# Mutations in a minibinder against ribosomal RNA large subunit methyltransferase H

The binder covers a surface formed by two helical segments of ribosomal RNA large subunit methyltransferase H from a Candidatus Saccharibacteria bacterium, where hydrophobic side chains lie among polar and charged ones.

Target sequence: MTITILSVGARPKAETATLLNDFLKRLPKHIRVNWQFIKHGNGTPEVSKQQEAELILRAIPAKTKVILLDEQGKQLSSPELARTVFGKADDVCFIIGGAYGVSKIVQDRAELVWSLGKLVYPHQLVRIIIAEQLYRAHSIHIGHPYHHA

Starting binder, 92 residues: GKKYADLDKKLESEDGLKVYVKARYILNPDGKVTAKAEVKPEKDVDKLSVEAVDQALDPKTDEASVLILAKDKDGKYEVISVTGKRKLKKLN

The predicted pose of the binder on its target:
Amino acid sequence: MTITILSVGARPKAETATLLNDFLKRLPKHIRVNWQFIKHGNGTPEVSKQQEAELILRAIPAKTKVILLDEQGKQLSSPELARTVFGKADDVCFIIGGAYGVSKIVQDRAELVWSLGKLVYPHQLVRIIIAEQLYRAHSIHIGHPYHHA
Amino acid sequence: GKKYADLDKKLESEDGLKVYVKARYILNPDGKVTAKAEVKPEKDVDKLSVEAVDQALDPKTDEASVLILAKDKDGKYEVISVTGKRKLKKLN
Repeated sequence: MTITILSVGARPKAETATLLNDFLKRLPKHIRVNWQFIKHGNGTPEVSKQQEAELILRAIPAKTKVILLDEQGKQLSSPELARTVFGKADDVCFIIGGAYGVSKIVQDRAELVWSLGKLVYPHQLVRIIIAEQLYRAHSIHIGHPYHHA
Repeated sequence: GKKYADLDKKLESEDGLKVYVKARYILNPDGKVTAKAEVKPEKDVDKLSVEAVDQALDPKTDEASVLILAKDKDGKYEVISVTGKRKLKKLN
């Protein structure tokens, strides 16, 4: 199973990358997590979002479930996230948009639009939250006590 | 009034499919640009369904960009990008 995370913006700094890996290395080896960092766009919001949209759409792997992170999306419980990501054998692709969010064409490509809630988070923290939530969701899927701790 | 530009191009998709793209860019009086696009494959067996269209106009260069998300009969996605400068004509 491959989980791809497409994230607009620069690669994480060493401290952030360490935190991401601390959660993700706990996943079993047959679950690969692949980060791809998409160059942010330039110019007006409209032009920037389209530049990012082309890069995002071309980076989505074939035959994958696409989940877009967007504050306007559906909130999920930890058990719901576990069923969504690990309930089937399908590969999954997460999209974290840039400063202006994503264009409608990226929203139309997504099969699920997921909200982390009403609060706004800095981009580096969103990446860390996703890594922790994937580990938590997997723990629920296999019955590991982490979620209950 | 509205102003428009047309773009006809023959392109090759990422998978090597040869397609004909027809796009119309419309500049609305409020400064917003909208577009519609059609994609016709060179071979009828390679027909694509247009799922979504996005467009942007760079106001400094007057260059329009159209991004097309299309899908083949097997559910595989194709991404088609077309750019071009446009001469605006009045739309009656």

Binder strands 4, 5 and 6 face target V47, Q50, A53, E54, L57 and R58 on one segment, and target I105, D108 and R109 on the other. Each mutant derives from the parent sequence, the best design at that point, and all mutated positions are the binder's. Every structure and outcome here comes from computational prediction and assessment of the interface, not from measurement.

Mutant 1. K to T at position 43, D to A at 54 and A to L at 56 are predicted to impair binding severely. In the parent sequence, D54 hydrogen-bonds to target Q50, and A56 rests against target V47 and Q50. The mutant cannot be placed reliably, so the cause remains unresolved.

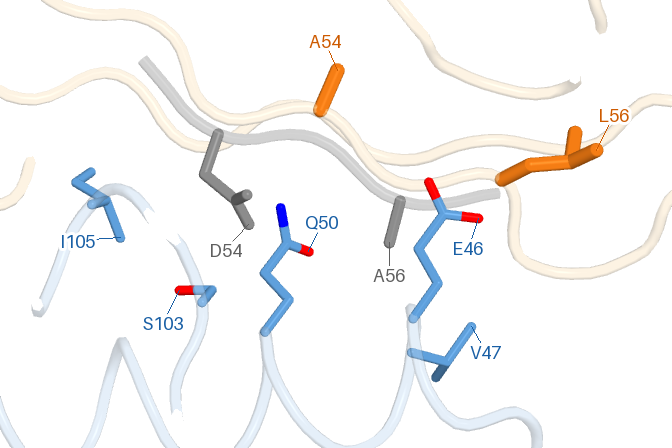
D to A at 54 and A to L at 56, overlaid on the parent pose near target V47, Q50 and I105, with old side chains gray, new ones orange and target residues blue. Throughout, dashed lines are the polar contacts of just the one model drawn; some don't hold up in repeat predictions, and the text doesn't count them.

Mutant 2. A to S at position 52 and E to Q at 78 are predicted to improve binding, and both are carried forward. S52, on strand 4, keeps alanine's contact with target I105 and adds a hydrogen bond to target D108, while binder S81 gains one to target R58. Position 78 makes no steady contact, so the new hydroxyl is the likelier contributor.

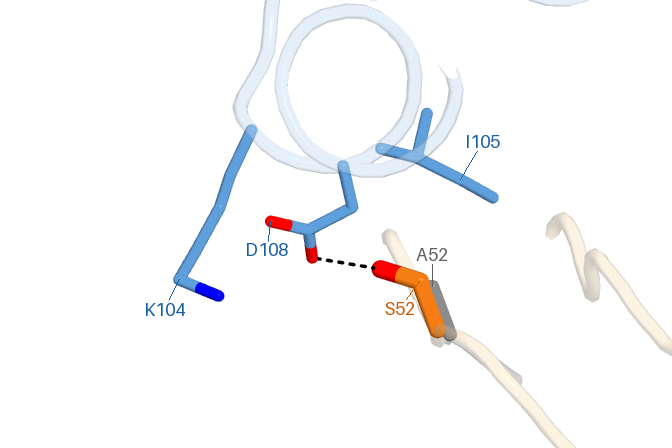
A to S at 52, beside target I105 and D108.

Mutant 3. Combining E to D at position 14, I to A at 68 and S to D at 81 is predicted to impair binding. On strand 6, S81 hydrogen-bonds to target E54 and R58; aspartate loses both bonds and brings a negative charge close to that glutamate, suggesting repulsion. Position 14 keeps its salt bridge to target R58.

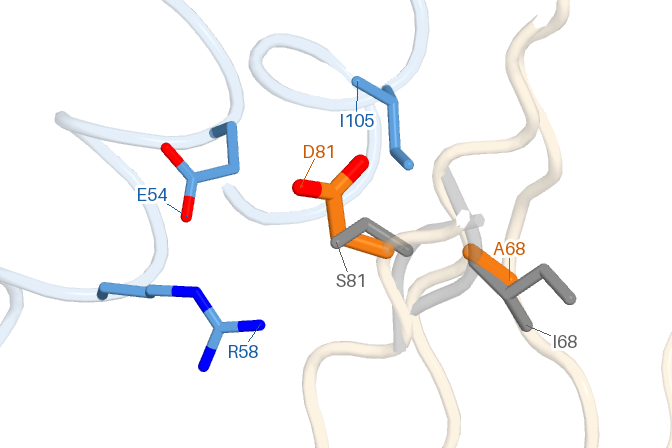
S to D at 81 and I to A at 68, with target E54, R58 and I105.

Mutant 4. V to W at position 53, D to F at 54 and L to D at 69 greatly impair predicted binding, and no dependable pose emerges. The parent's L69, on strand 5, lies against target I105 and R109. A carboxylate may be poorly suited beside that isoleucine, although either new aromatic ring could also interfere.

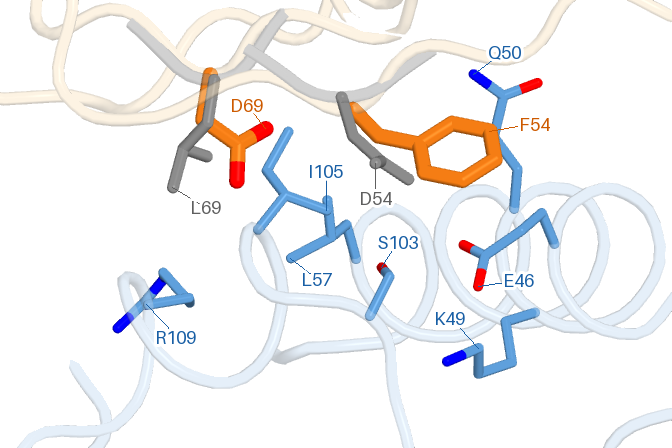
D to F at 54 and L to D at 69, overlaid on the parent pose near target Q50, I105 and R109.

Mutant 5. With S to L at position 52 and Y to N at 77, binding is predicted to be strongly impaired. The mutations remove the hydroxyl that bonds to target D108 and the ring that lies against target R109. The resulting pose is too uncertain to show which loss matters.

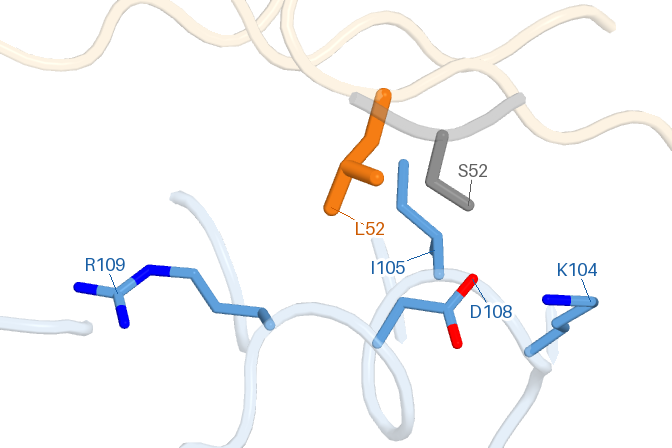
S to L at 52, near target I105 and D108.

Mutant 6. S to A at position 52 and S to K at 65 leave predicted binding about unchanged, and the parent sequence stays. The hydrogen bonds from binder S52 to target D108 and from binder S81 to target R58 disappear. K65, on strand 5, forms a salt bridge with target E54 that may compensate.

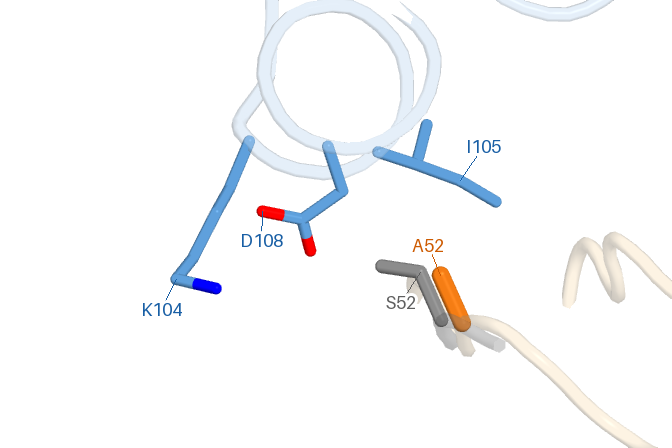
S to A at 52, beside target I105 and D108.

Mutant 7. E to D at position 14, S to R at 52, Q to A at 55 and V to R at 66 are predicted to impair binding sharply. R52 forms a salt bridge with target D108, but binder L67 loses target L57 and binder V79 loses its backbone hydrogen bond to target R58. The new charge pair apparently cannot offset a less well-seated sheet.

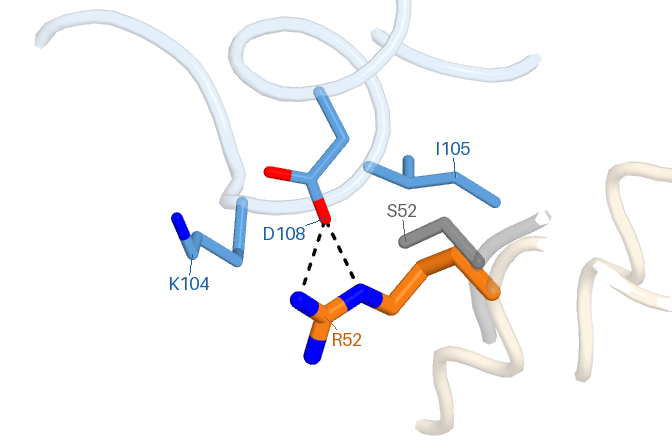
S to R at 52, with target K104, I105 and D108.

Mutant 8. E to D at position 14, Q to A at 55 and I to L at 80 are predicted to improve binding, and all enter the parent sequence. The contacts do not explain this: the new residues only graze the target, and the salt bridge from position 14 to target R58 is lost.

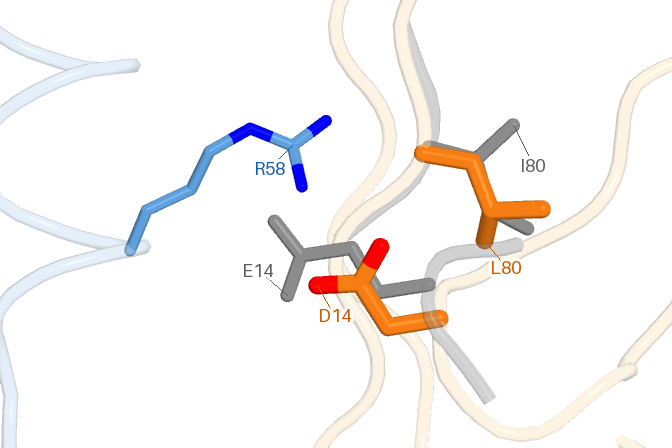
E to D at 14 and I to L at 80, near target R58.

Mutant 9. Together, D to R at position 14, S to F at 52, V to F at 53 and S to Y at 81 greatly impair predicted binding. R14 puts positive charge beside target R58. The rings at 52 and 81 touch the target but forfeit the serines' hydrogen bonds, so both repulsion and lost polar pairing may contribute.

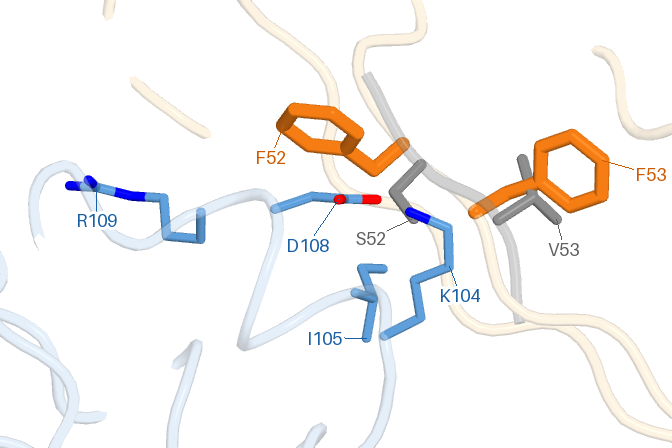
S to F at 52 and V to F at 53, near target I105 and D108.

Mutant 10. E to D at position 51, S to A at 52, A to E at 55 and A to L at 56 are predicted to impair binding. L56 reaches target E46, V47 and Q50, but this added packing seems not to repay the lost hydrogen bonds to target D108 and R58.

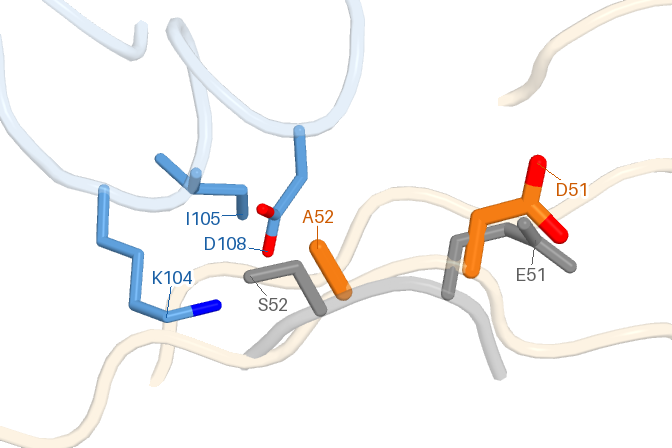
S to A at 52 and E to D at 51, with target K104, I105 and D108.

Mutant 11. For D to Y at position 54 and V to Y at 79, the prediction is severely impaired binding, without a reliable pose. In the parent sequence, D54 sits against target Q50 and I105, and V79 against target L57 and R58. Tyrosine may be too large for either site.

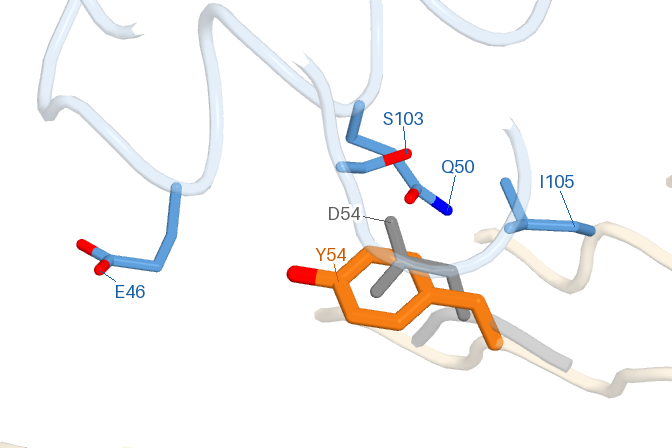
D to Y at 54, near target Q50, S103 and I105.

Mutant 12. D to E at position 14, Y to W at 77 and V to W at 79 are predicted to impair binding heavily, and the binder's placement becomes uncertain. Earlier parents tolerate E14, which points to the tryptophans, perhaps crowding strand 6 against target L57, R58 and R109.

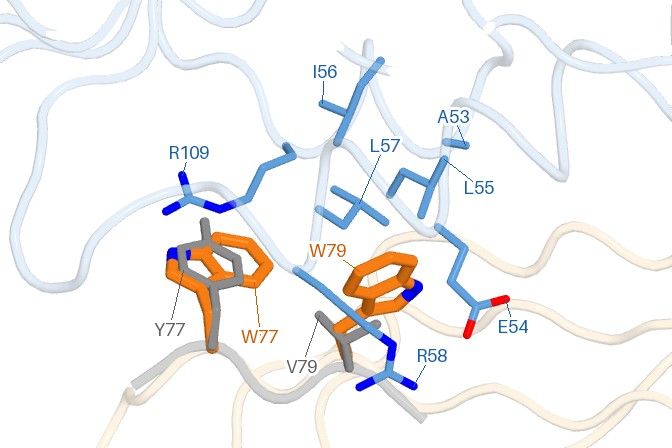
V to W at 79 and Y to W at 77, overlaid on the parent pose near target L57, R58 and R109.

Mutant 13. V to I at position 53, A to S at 55, D to N at 58 and V to A at 79 impair predicted binding. A79 scarcely reaches target L57 and R58 and loses the backbone hydrogen bond, while binder N58 has little contact with target V47. Alongside the aromatic substitutions, this suggests that valine is near the preferred size at 79.

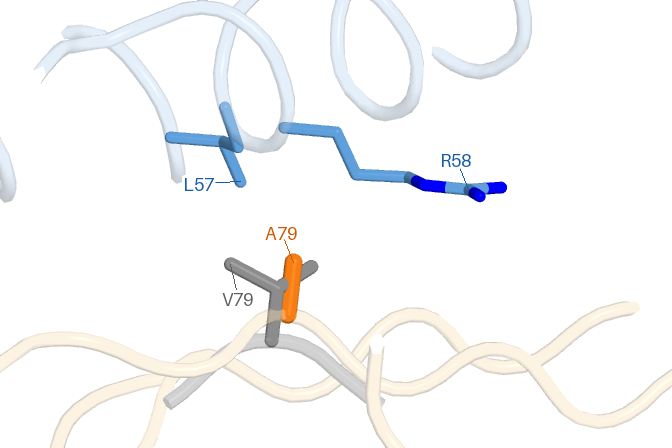
V to A at 79, beside target L57 and R58.

Mutant 14. L to F at position 57 and L to Y at 67 are predicted to impair binding strongly. From strand 5, L67 spans both helices, touching target Q50, A53, E54, L57 and I105; tyrosine retains only the glutamine. Binder position 57 is peripheral, so lost central packing is the likelier cause.

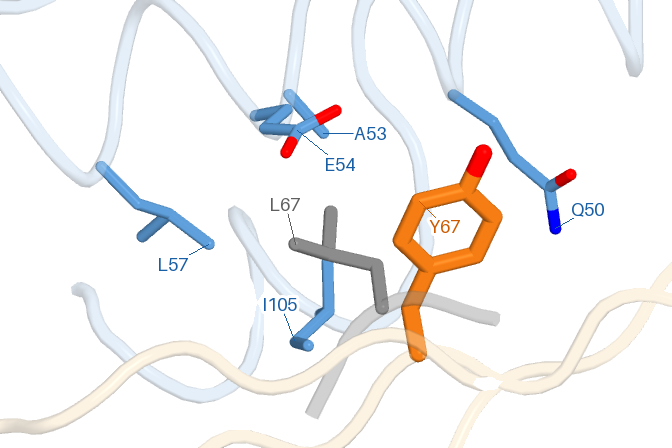
L to Y at 67, among target Q50, A53, E54, L57 and I105.

Mutant 15. With D to E at position 54, A to R at 55, L to F at 67 and L to I at 69, predicted binding is greatly impaired. No trustworthy pose shows the new contacts. Three of the replaced residues adjoin target I105, suggesting that shape matters there even when charge or hydrophobicity is conserved.

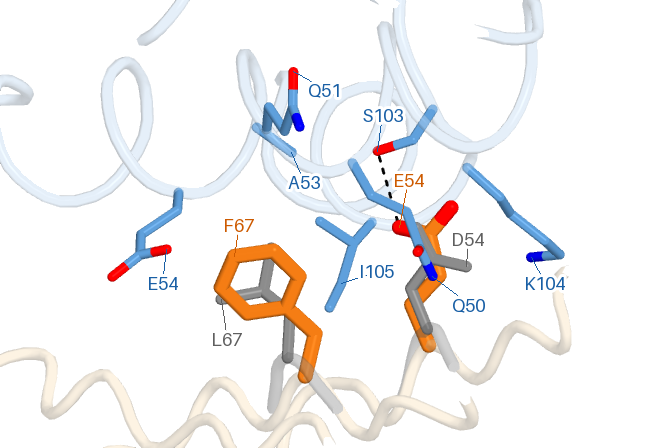
L to F at 67 and D to E at 54, near target Q50, A53 and I105.

Mutant 16. D to Q at position 54, V to S at 66, I to F at 68 and Y to Q at 77 are predicted to impair binding. Q54 keeps the backbone hydrogen bond to target Q50, but its packing shifts toward target S103. Q77 hydrogen-bonds to target R109 and the backbone of target L57, which may be a poor exchange for tyrosine's broad contact with the arginine.

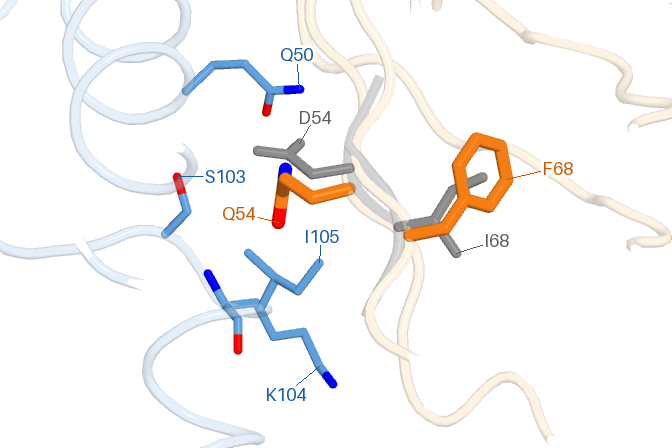
D to Q at 54 and I to F at 68, with target Q50, S103 and I105.

Mutant 17. D to K at position 14, E to D at 42, D to G at 62 and I to V at 68 are predicted to improve binding, and all are kept. V68 only brushes target I105, as isoleucine does, and the other new residues make no steady contact. The interface offers no clear explanation.

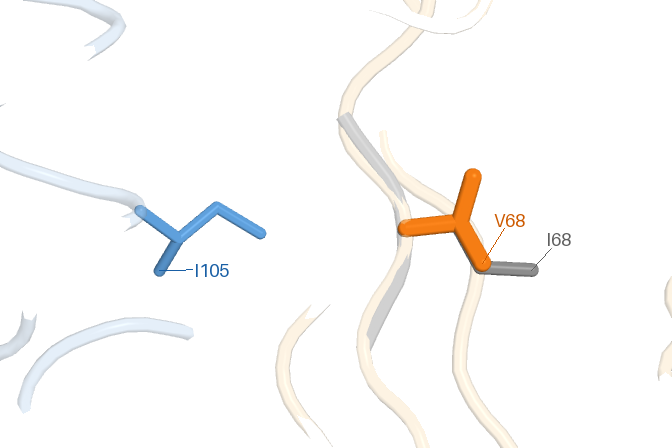
I to V at 68, near target I105.

Mutant 18. Y to F at position 25, S to A at 52 and A to L at 56 impair predicted binding. A52 cannot supply serine's hydrogen bond to target D108, L56 trades target V47 for target E46, and binder L67 loses target L57. Any of these may contribute, whereas position 25 lies outside the interface.

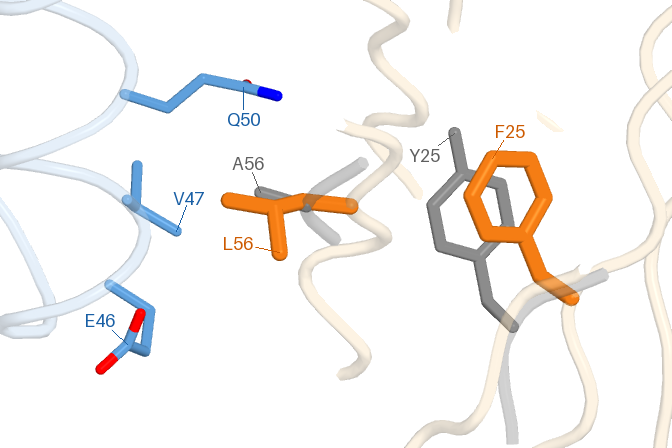
A to L at 56 and Y to F at 25, with target E46, V47 and Q50.

Mutant 17 is the best design overall, with predicted binding far better than that of the start. It accumulates K14, D42, S52, A55, G62, V68, Q78 and L80.

Final sequence: GKKYADLDKKLESKDGLKVYVKARYILNPDGKVTAKAEVKPDKDVDKLSVESVDAALDPKTGEASVLVLAKDKDGKYQVLSVTGKRKLKKLN

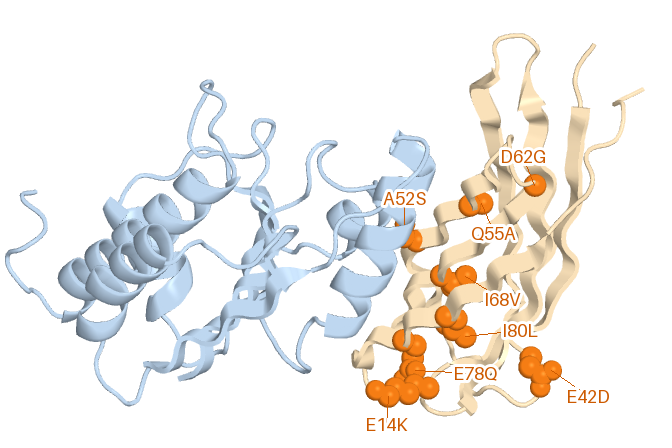
The final complex, with the target pale blue, the binder pale orange and side chains that differ from the start as orange spheres.

Against this target, the predictions favor a center of medium-sized aliphatic residues: leucine at binder position 67 bridging the helices, leucine at 69 against target I105, and valine at 79 against target L57 and R58. Tyrosine at 77 covers target R109. Around these, they favor small, mostly polar residues: serine at 52 for target D108, aspartate at 54 and serine at 65 for target Q50, serine at 81 for target E54 and R58, and alanine at 56 beside target V47.

They disfavor aromatic rings at 54, 67 and 79, bulky residues at 52 and 56, alanine at 79, and like charges beside target E54 or R58. Because every mutant combines several mutations, each of these preferences is an inference.